Mutating a minibinder against a bacterial SCP2 domain-containing protein

A phenylalanine on a loop is the landmark of this site on the target, a bacterial SCP2 domain-containing protein. Nearby lie lysine-bearing strands and a polar stretch of aspartate, asparagine and serine. The binder is a helical miniprotein of 65 residues.

Target sequence: MCPESTPPPLPSAPPPFRPPDPPPPPLKPEVVQVVIDKVQQKTGVFSKVTFRMVVTDLRLIFVLQTKNNIDYMRQDPNLSLTENPANFTVALDQVQAIEIYRSDFEDNSPDTMIIKTLSDKMTFLINDAYRVSQNLKKVLGSLVK

Starting binder sequence: SEAEEIRARATAIMTYLMANDPDFRLAYNYYEKHSDDYEPDQVTVLLEVLKILVEIRRRKREQQQ

A model of the two together, with the target as the first chain:
């Protein structure tokens, strides 16, 4: 016994095809531009946290510094950020100024970098204010004092 | 704990020397500027700074000759 079957009627006119919107252009890969080692915050009188500051075209990424030999210039910045839960970022559009001050070298005191954002001021101890300033000015321009 | 007590003693020693010994201050600042040990405990800091202090004092004696 054959079941009674009739094919469903096809629509007599398909709706006009509208092509999908073009895809957005591909996002450019985030580019690491410079890495500044030994960017330190004091956490006590004789204690500190030491970061590498990875500067990209989008943000500053503070990566906890260890004795590893990873080339952060070539590493994916998202991987660098997720290496340690202490790592953090500052979007460049939140940065108002980066101020760099030389210490008096007669006592070997460290130099200072102050990052001013829209909501906060972060103070770091650095080595070699001139080199840090020149390297940062090449990529950040007038943000660097 | 014994380890915490030893670290507290190292911190107290460094506090005293920073206030009272200009060569220790110079050695400490040199250590902070050049050390690759990014999370040392206070005993390690004291010992490494004292090594630098000994070298500073040795060089001063040689310069006085």

All structures and binding changes here come from a computer model's assessment of each interface, and none is measured.

At the start, binder residues T11, M14, M18 and Y28 gather around that phenylalanine, target F46. The binder's second helix runs past target D107, N108 and K48, and the loop after it reaches target T50, Q65 and T66. Mutations always refer to the binder. Each variant is compared with the parent sequence, meaning the best design up to that point.

1. Are E39S and D41S together predicted to be beneficial, detrimental or neutral? Result: Beneficial, and the variant becomes the parent sequence. In the binder's loop, E39 only grazes target L64 and D41 has no lasting partner. Neither serine makes a stable contact, but binder K33 gains a hydrogen bond to the backbone of target N108. Removing the negative charges may help the loop settle, an indirect effect that cannot be assigned to either mutation.

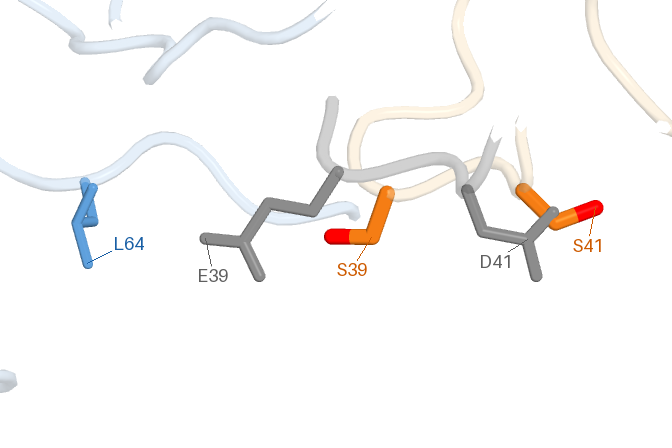
E39S and D41S near target L64, with old side chains in gray, new ones in orange and target residues in blue. The close-ups each come from a single predicted structure, whose polar contacts are dashed; the text follows the consensus of the predictions, so the two can differ.

2. What do Y28F and H34M do to the binder's predicted affinity? Result: They lower it, and the parent sequence stays. Both lie in the second helix, where Y28 rests against target F46 and H34 brushes target K38. The model cannot place this variant reliably. Phenylalanine keeps the aromatic ring, so the missing hydroxyl or the loss of histidine may matter, but the old contacts do not show how.

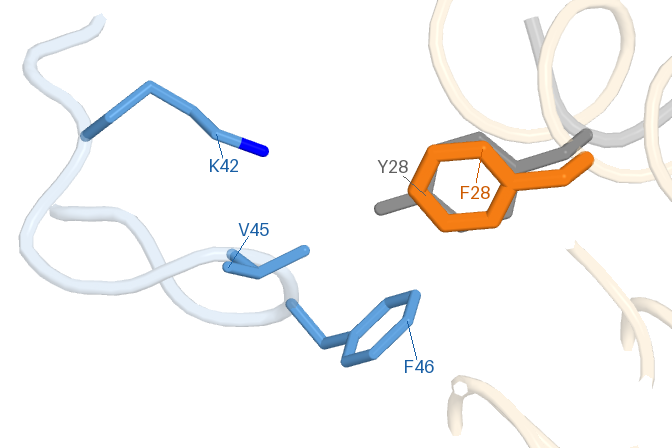
Y28F beside target K42, V45 and F46.

3. Which direction does predicted binding move with T11V and E32L? Result: Downward, so the variant is set aside. In the first helix, V11 has less contact with target F46 than threonine does. L32, in the second, gives up glutamate's salt bridge to target K48 and its backbone hydrogen bond to K38, and lies against K48, P110 and L125. Binder K33, Y38 and Q42 also lose hydrogen bonds. In this setting, the new nonpolar contacts apparently do not cover the polar losses.

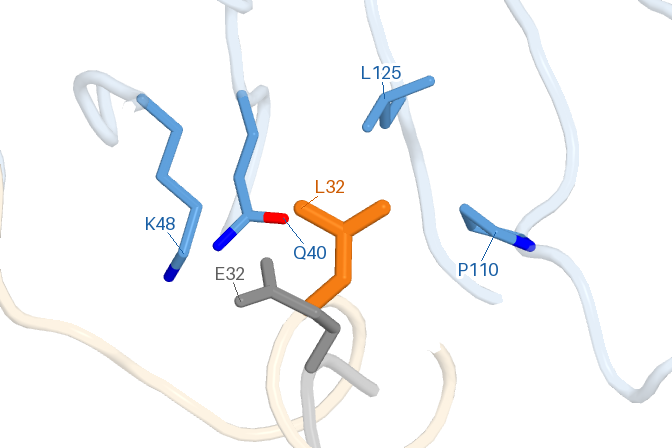
E32L among target Q40, K48, P110 and L125.

4. In which direction do N29V and E32W push predicted binding? Result: Sharply downward, and neither is kept. In the parent sequence, N29 hydrogen-bonds to the backbone of target D107 and sits against N108, while E32 pairs with target K48. No dependable complex emerges for the variant. Valine cannot make the side-chain hydrogen bond, and tryptophan may be too bulky here.

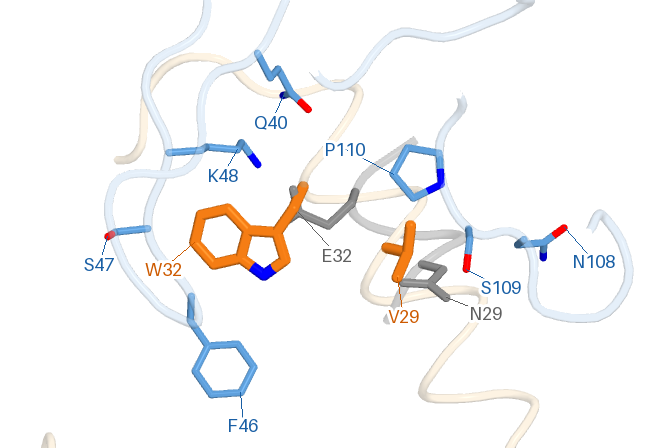
E32W and N29V, overlaid on the earlier design's pose, near target Q40, K48, N108 and P110.

5. Which label fits the predicted effect of N29H with K33E: beneficial, detrimental or neutral? Result: Strongly detrimental. The parent sequence stands, and the variant's position on the target is uncertain. Histidine may not reproduce the bond from N29 to the target's D107 backbone. Glutamate cannot donate the hydrogen bond that K33 gives to the target's N108 backbone, and it brings negative charge toward an acidic stretch.

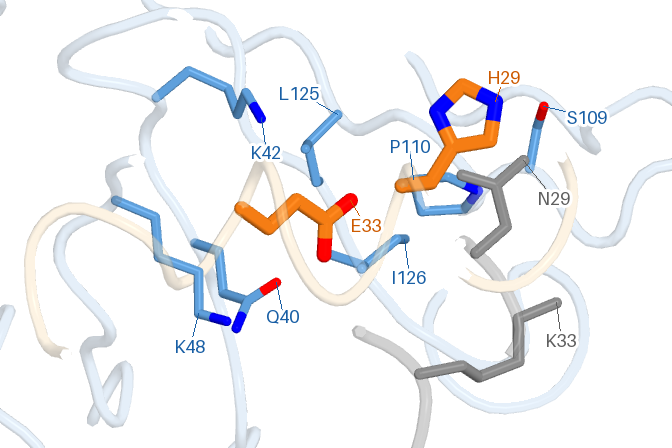
K33E and N29H, overlaid on the earlier design's pose, near target K48, S109, P110 and L125.

6. What do Y28A and Y38Q do to predicted affinity? Result: They lower it greatly and are discarded. Y28 covers part of target F46, while Y38, in the binder's loop, lies against target T50 and Q65 and hydrogen-bonds to Q65. With both rings gone, the model finds no convincing fit, plausibly because two separate patches lose contact surface at once.

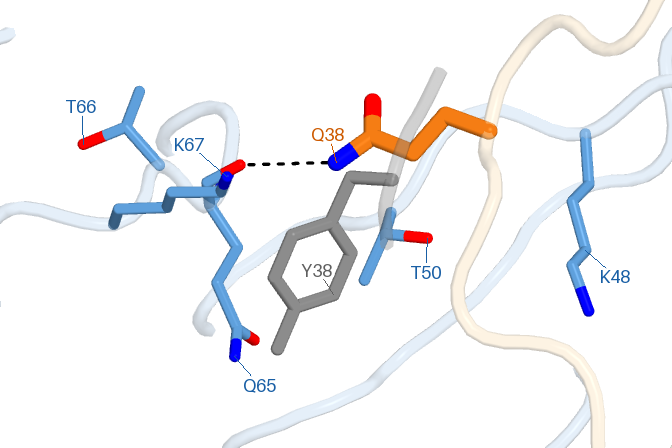
Y38Q near target K48, T50, Q65, T66 and K67.

7. Which way does predicted binding move with L26F, K33S and Q42S? Result: Downward, leaving the parent sequence in place. L26, in the second helix, touches target D107 and N108. K33 bonds to the target's N108 backbone, and Q42, in the third helix, to its F46 backbone. The variant has no trustworthy placement. The serines may be too short to keep those bonds, or the phenylalanine may crowd its neighbors.

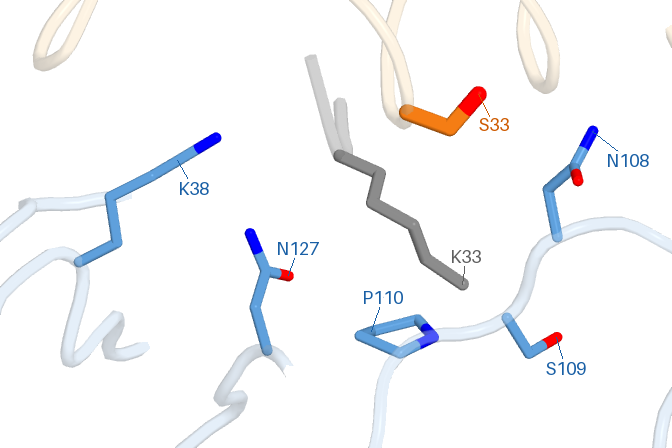
K33S beside target K38, N108, S109, P110 and N127.

8. In which direction do N29Y, H34Q and D36S push predicted binding? Result: Steeply downward, and the variant is dropped. Its binding geometry is unresolved. H34 and the loop residue D36 make only glancing contact with target K38 and K67, respectively, so suspicion falls on the loss of N29's hydrogen bond. Every replacement of N29 accompanies a large predicted loss, though none is tested alone.

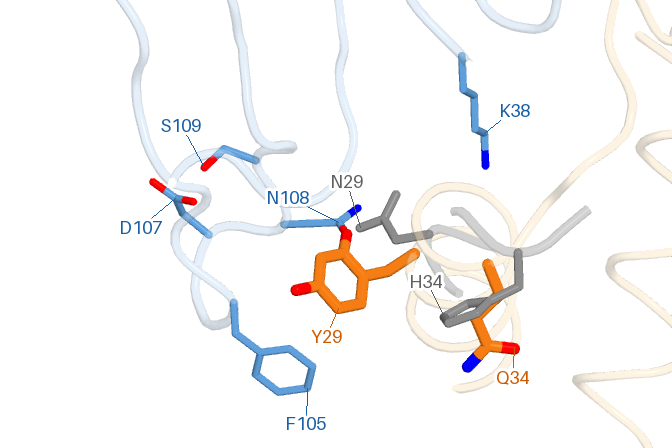
N29Y and H34Q near target K38, F105, D107, N108 and S109.

9. Is the combination of T11V, M14Q and D36N predicted to be beneficial, detrimental or neutral? Result: Strongly detrimental, so nothing carries forward. T11 and M14 both press against target F46, and D36 skims target K67. The model cannot dock the variant with confidence. Glutamine's polar amide is probably a poorer neighbor for an aromatic ring than methionine's flexible, nonpolar chain.

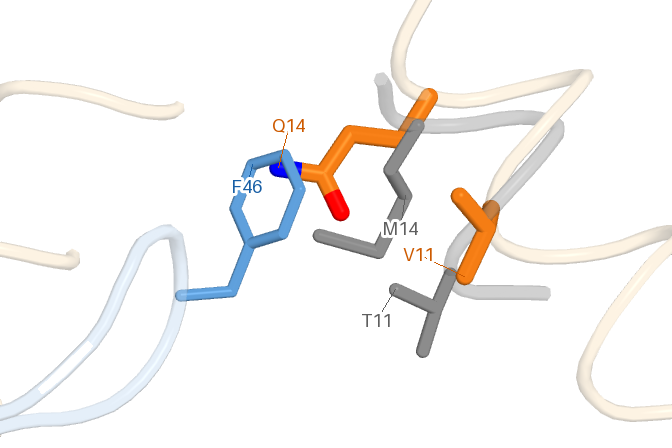
M14Q and T11V, overlaid on the earlier design's pose, around target F46.

10. What do T11V and K33R do to predicted affinity? Result: They raise it, and both enter the parent sequence. V11 keeps threonine's contact with target F46. R33 retains lysine's hydrogen bonds, adds others to target N108 and the S109 backbone, and forms a salt bridge with target D111. Arginine's broad, charged tip can serve several acceptors at once, making it the likelier contributor, although the pair is not separated.

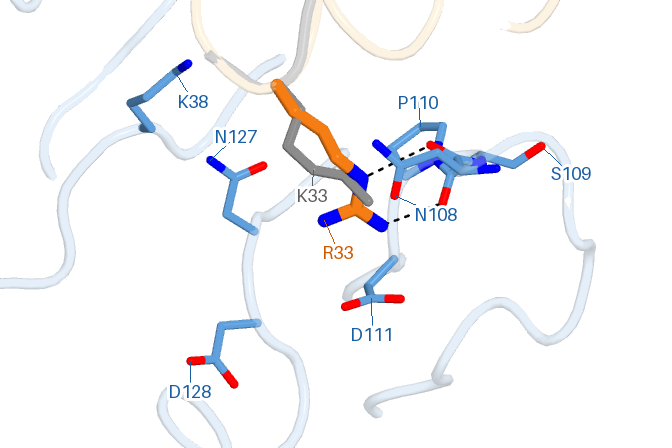
K33R among target K38, N108, S109, D111 and N127.

11. Which direction does predicted binding move with R33K, S39D and T44E? Result: Far downward, and the parent sequence is retained. Lysine gives up arginine's hydrogen-bonding capacity at target N108 and S109. S39 has only slight contact with target K48, and T44, in the third helix, has no regular partner. The variant cannot be positioned reliably. Since earlier parents tolerate K33, the added acids may share the blame.

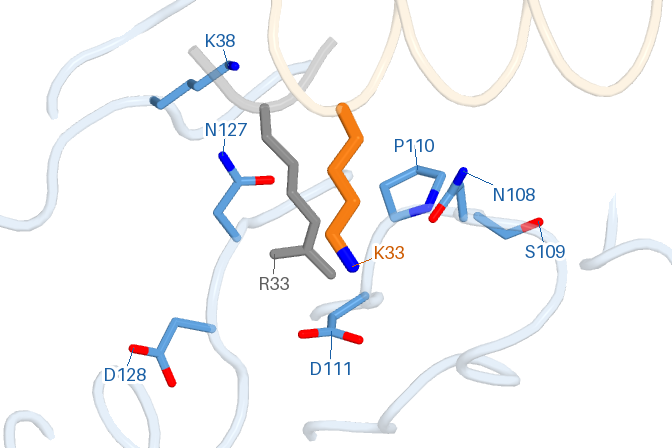
R33K near target N108, S109, P110, D111 and N127.

12. In which direction do E32L and Y38P push predicted binding? Result: Upward, giving a new parent sequence. L32 lies against target K48 and P110, and its backbone bonds to target Q40. P38 touches target L64 and Q65 and makes a backbone-to-backbone hydrogen bond with T50, while binder D37 gains a backbone bond to target K48. The gain comes despite the loss of the salt bridges to target K48 and D111. Proline may stiffen the loop in a shape that suits the target's strand. E32L is also in the weaker variant 3, so its value seems to depend on context.

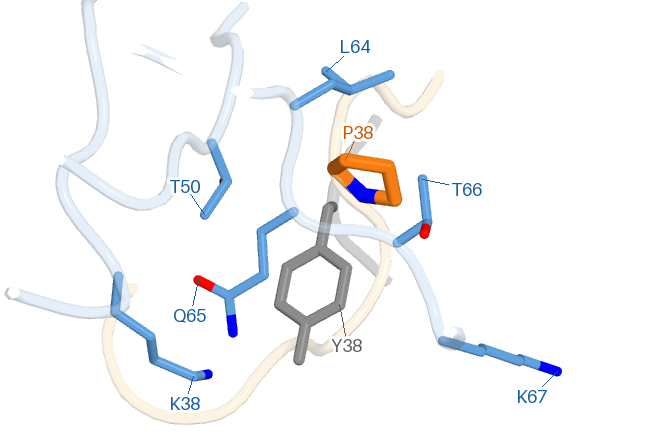
Y38P near target T50, L64, Q65, T66 and K67.

13. Which label suits the predicted effect of T15N with D37E: beneficial, detrimental or neutral? Result: Detrimental, and neither is adopted. In the first helix, T15 grazes target F46, and N15 grazes both V45 and F46. E37 preserves the backbone bond to target K48. Binder R33 loses a hydrogen bond to the target's N127 backbone, but the contacts at the mutated positions explain little.

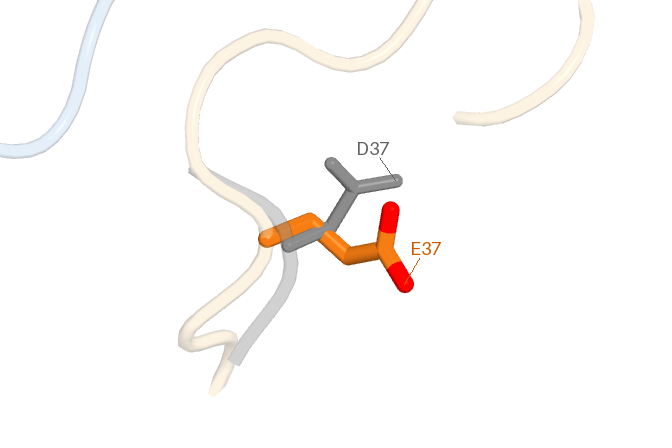
D37E, with no target residue close enough to be drawn.

14. What do H34V and P38L do to predicted affinity? Result: They lower it sharply, so the parent sequence stays. H34 is marginal at target K38, whereas P38 holds the loop against target T50, L64 and Q65. No credible arrangement is found for the variant. Leucine is nonpolar but lacks proline's backbone constraint, and valine, a weaker helix former, may disturb the end of the second helix.

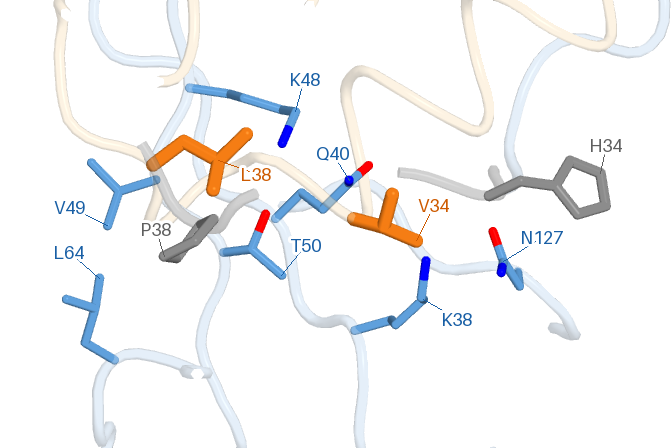
P38L and H34V, overlaid on the earlier design's pose, near target K38, K48, T50 and L64.

15. Which way does predicted binding move with M14Y and P38S? Result: Far downward, and the variant is rejected. The model is unsure where it sits. A rigid tyrosine may not mold around target F46 as M14 does, and serine offers neither proline's stiffness nor much surface for target L64. Either could account for the loss.

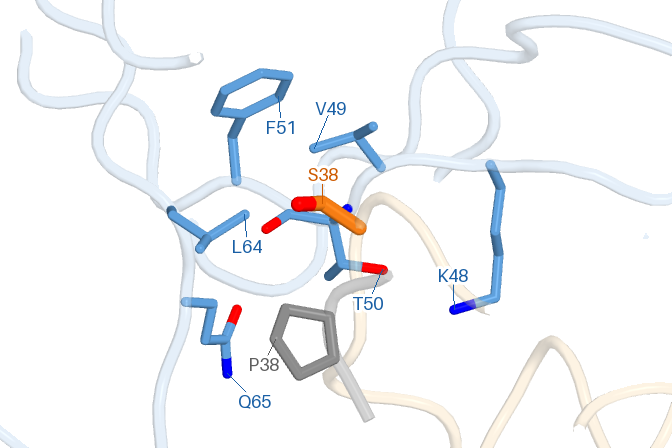
P38S, overlaid on the earlier design's pose, near target V49, T50, L64 and Q65.

16. In which direction do S1N, P40A and Q42D push predicted binding? Result: Upward, and all three join the parent sequence. Position 1 stays clear of the target. A40 keeps proline's contact with target K48 and adds a backbone-to-backbone hydrogen bond, plausibly because alanine has the amide hydrogen that proline lacks. Where Q42 bonds to the target's V45 backbone, D42 bonds to the backbone of F46 and S47, whose amides would suit a carboxylate. Binder Y31 and S35 also gain contacts with target K48. No single mutation can take the credit.

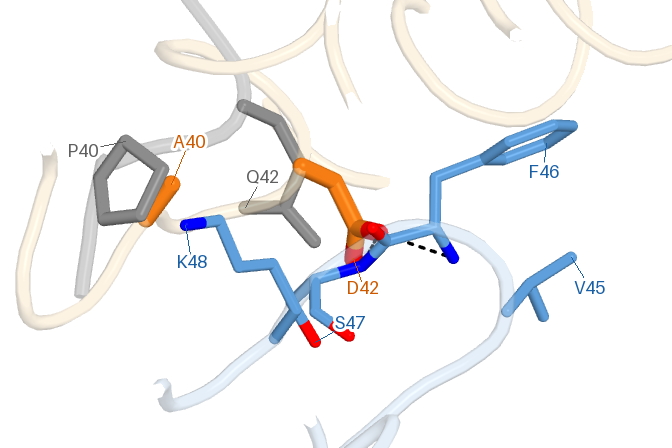
Q42D and P40A beside target V45, F46, S47 and K48.

17. Are P38Y and S39E together predicted to be beneficial, detrimental or neutral? Result: Detrimental, so these returns to the starting residues are not kept. Y38 maintains the backbone bond to target T50 and touches Q65 as well as L64 and T66. E39 keeps serine's contact with target V49 and also reaches L64. The contacts do not explain the decline, though a looser loop or a charge beside nonpolar residues might.

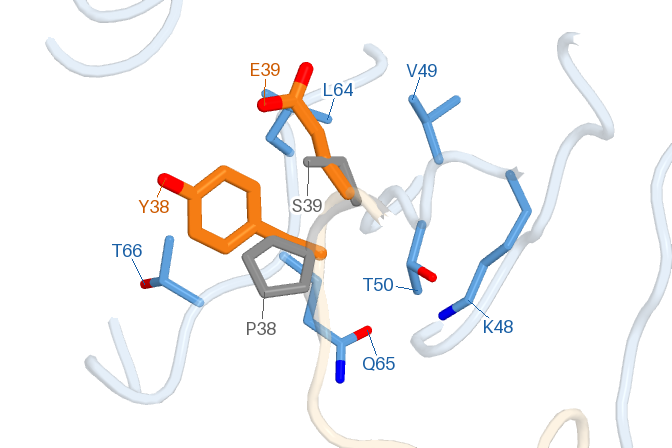
P38Y and S39E near target V49, T50, L64, Q65 and T66.

18. What do R33T and A40S do to predicted affinity? Result: They lower it, and the parent sequence is unchanged. S40 keeps alanine's contacts with target K48. T33 makes backbone bonds to target K38 and N127 and touches P110, but gives up arginine's contact with N108. Binder L32 also loses its bond to target K38, and S39 its contact with V49. Threonine may simply be too short for this position.

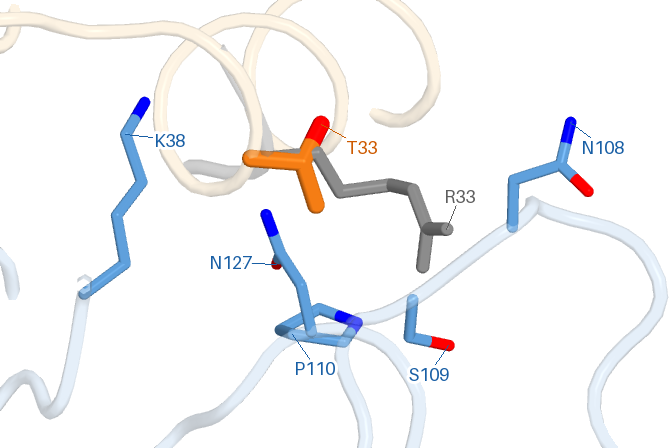
R33T among target K38, N108, S109, P110 and N127.

The best design overall is variant 16, which carries S1N, T11V, E32L, K33R, Y38P, E39S, P40A, D41S and Q42D. Its interface is modelled with confidence, and it is predicted to bind far better than the starting design.

Final binder sequence: NEAEEIRARAVAIMTYLMANDPDFRLAYNYYLRHSDDPSASDVTVLLEVLKILVEIRRRKREQQQ

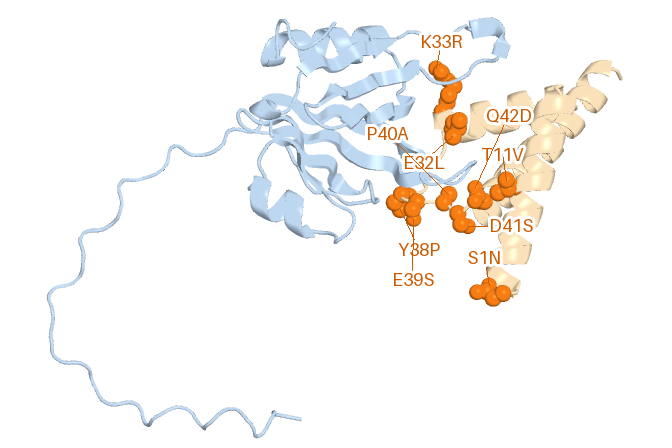
The whole final complex, with the target in pale blue, the binder in pale orange and side chains that differ from the start as orange spheres.

What does this target want from a binder? The predictions favor a largely nonpolar cradle for target F46, formed by binder V11, M14, M18, Y28 and V45, with a short acid at binder position 42 to meet the backbone of that target loop. Along the binder's second helix, they favor asparagine at 29 for the target's D107 backbone, arginine at 33 against target N108, and leucine at 32 against target P110 when proline occupies 38. In the binder's loop, they favor that proline, a small, uncharged serine at 39 and alanine at 40, with the backbone hydrogen-bonding to target T50 and K48.

The predictions disfavor replacing binder M14, Y28, N29 or P38, a short or acidic side chain at 33, tryptophan at 32 and an acid at 39. Because every variant combines mutations, these preferences are inferences. Together they suggest that a loop shaped to pair with the target's strand matters more than keeping salt bridges.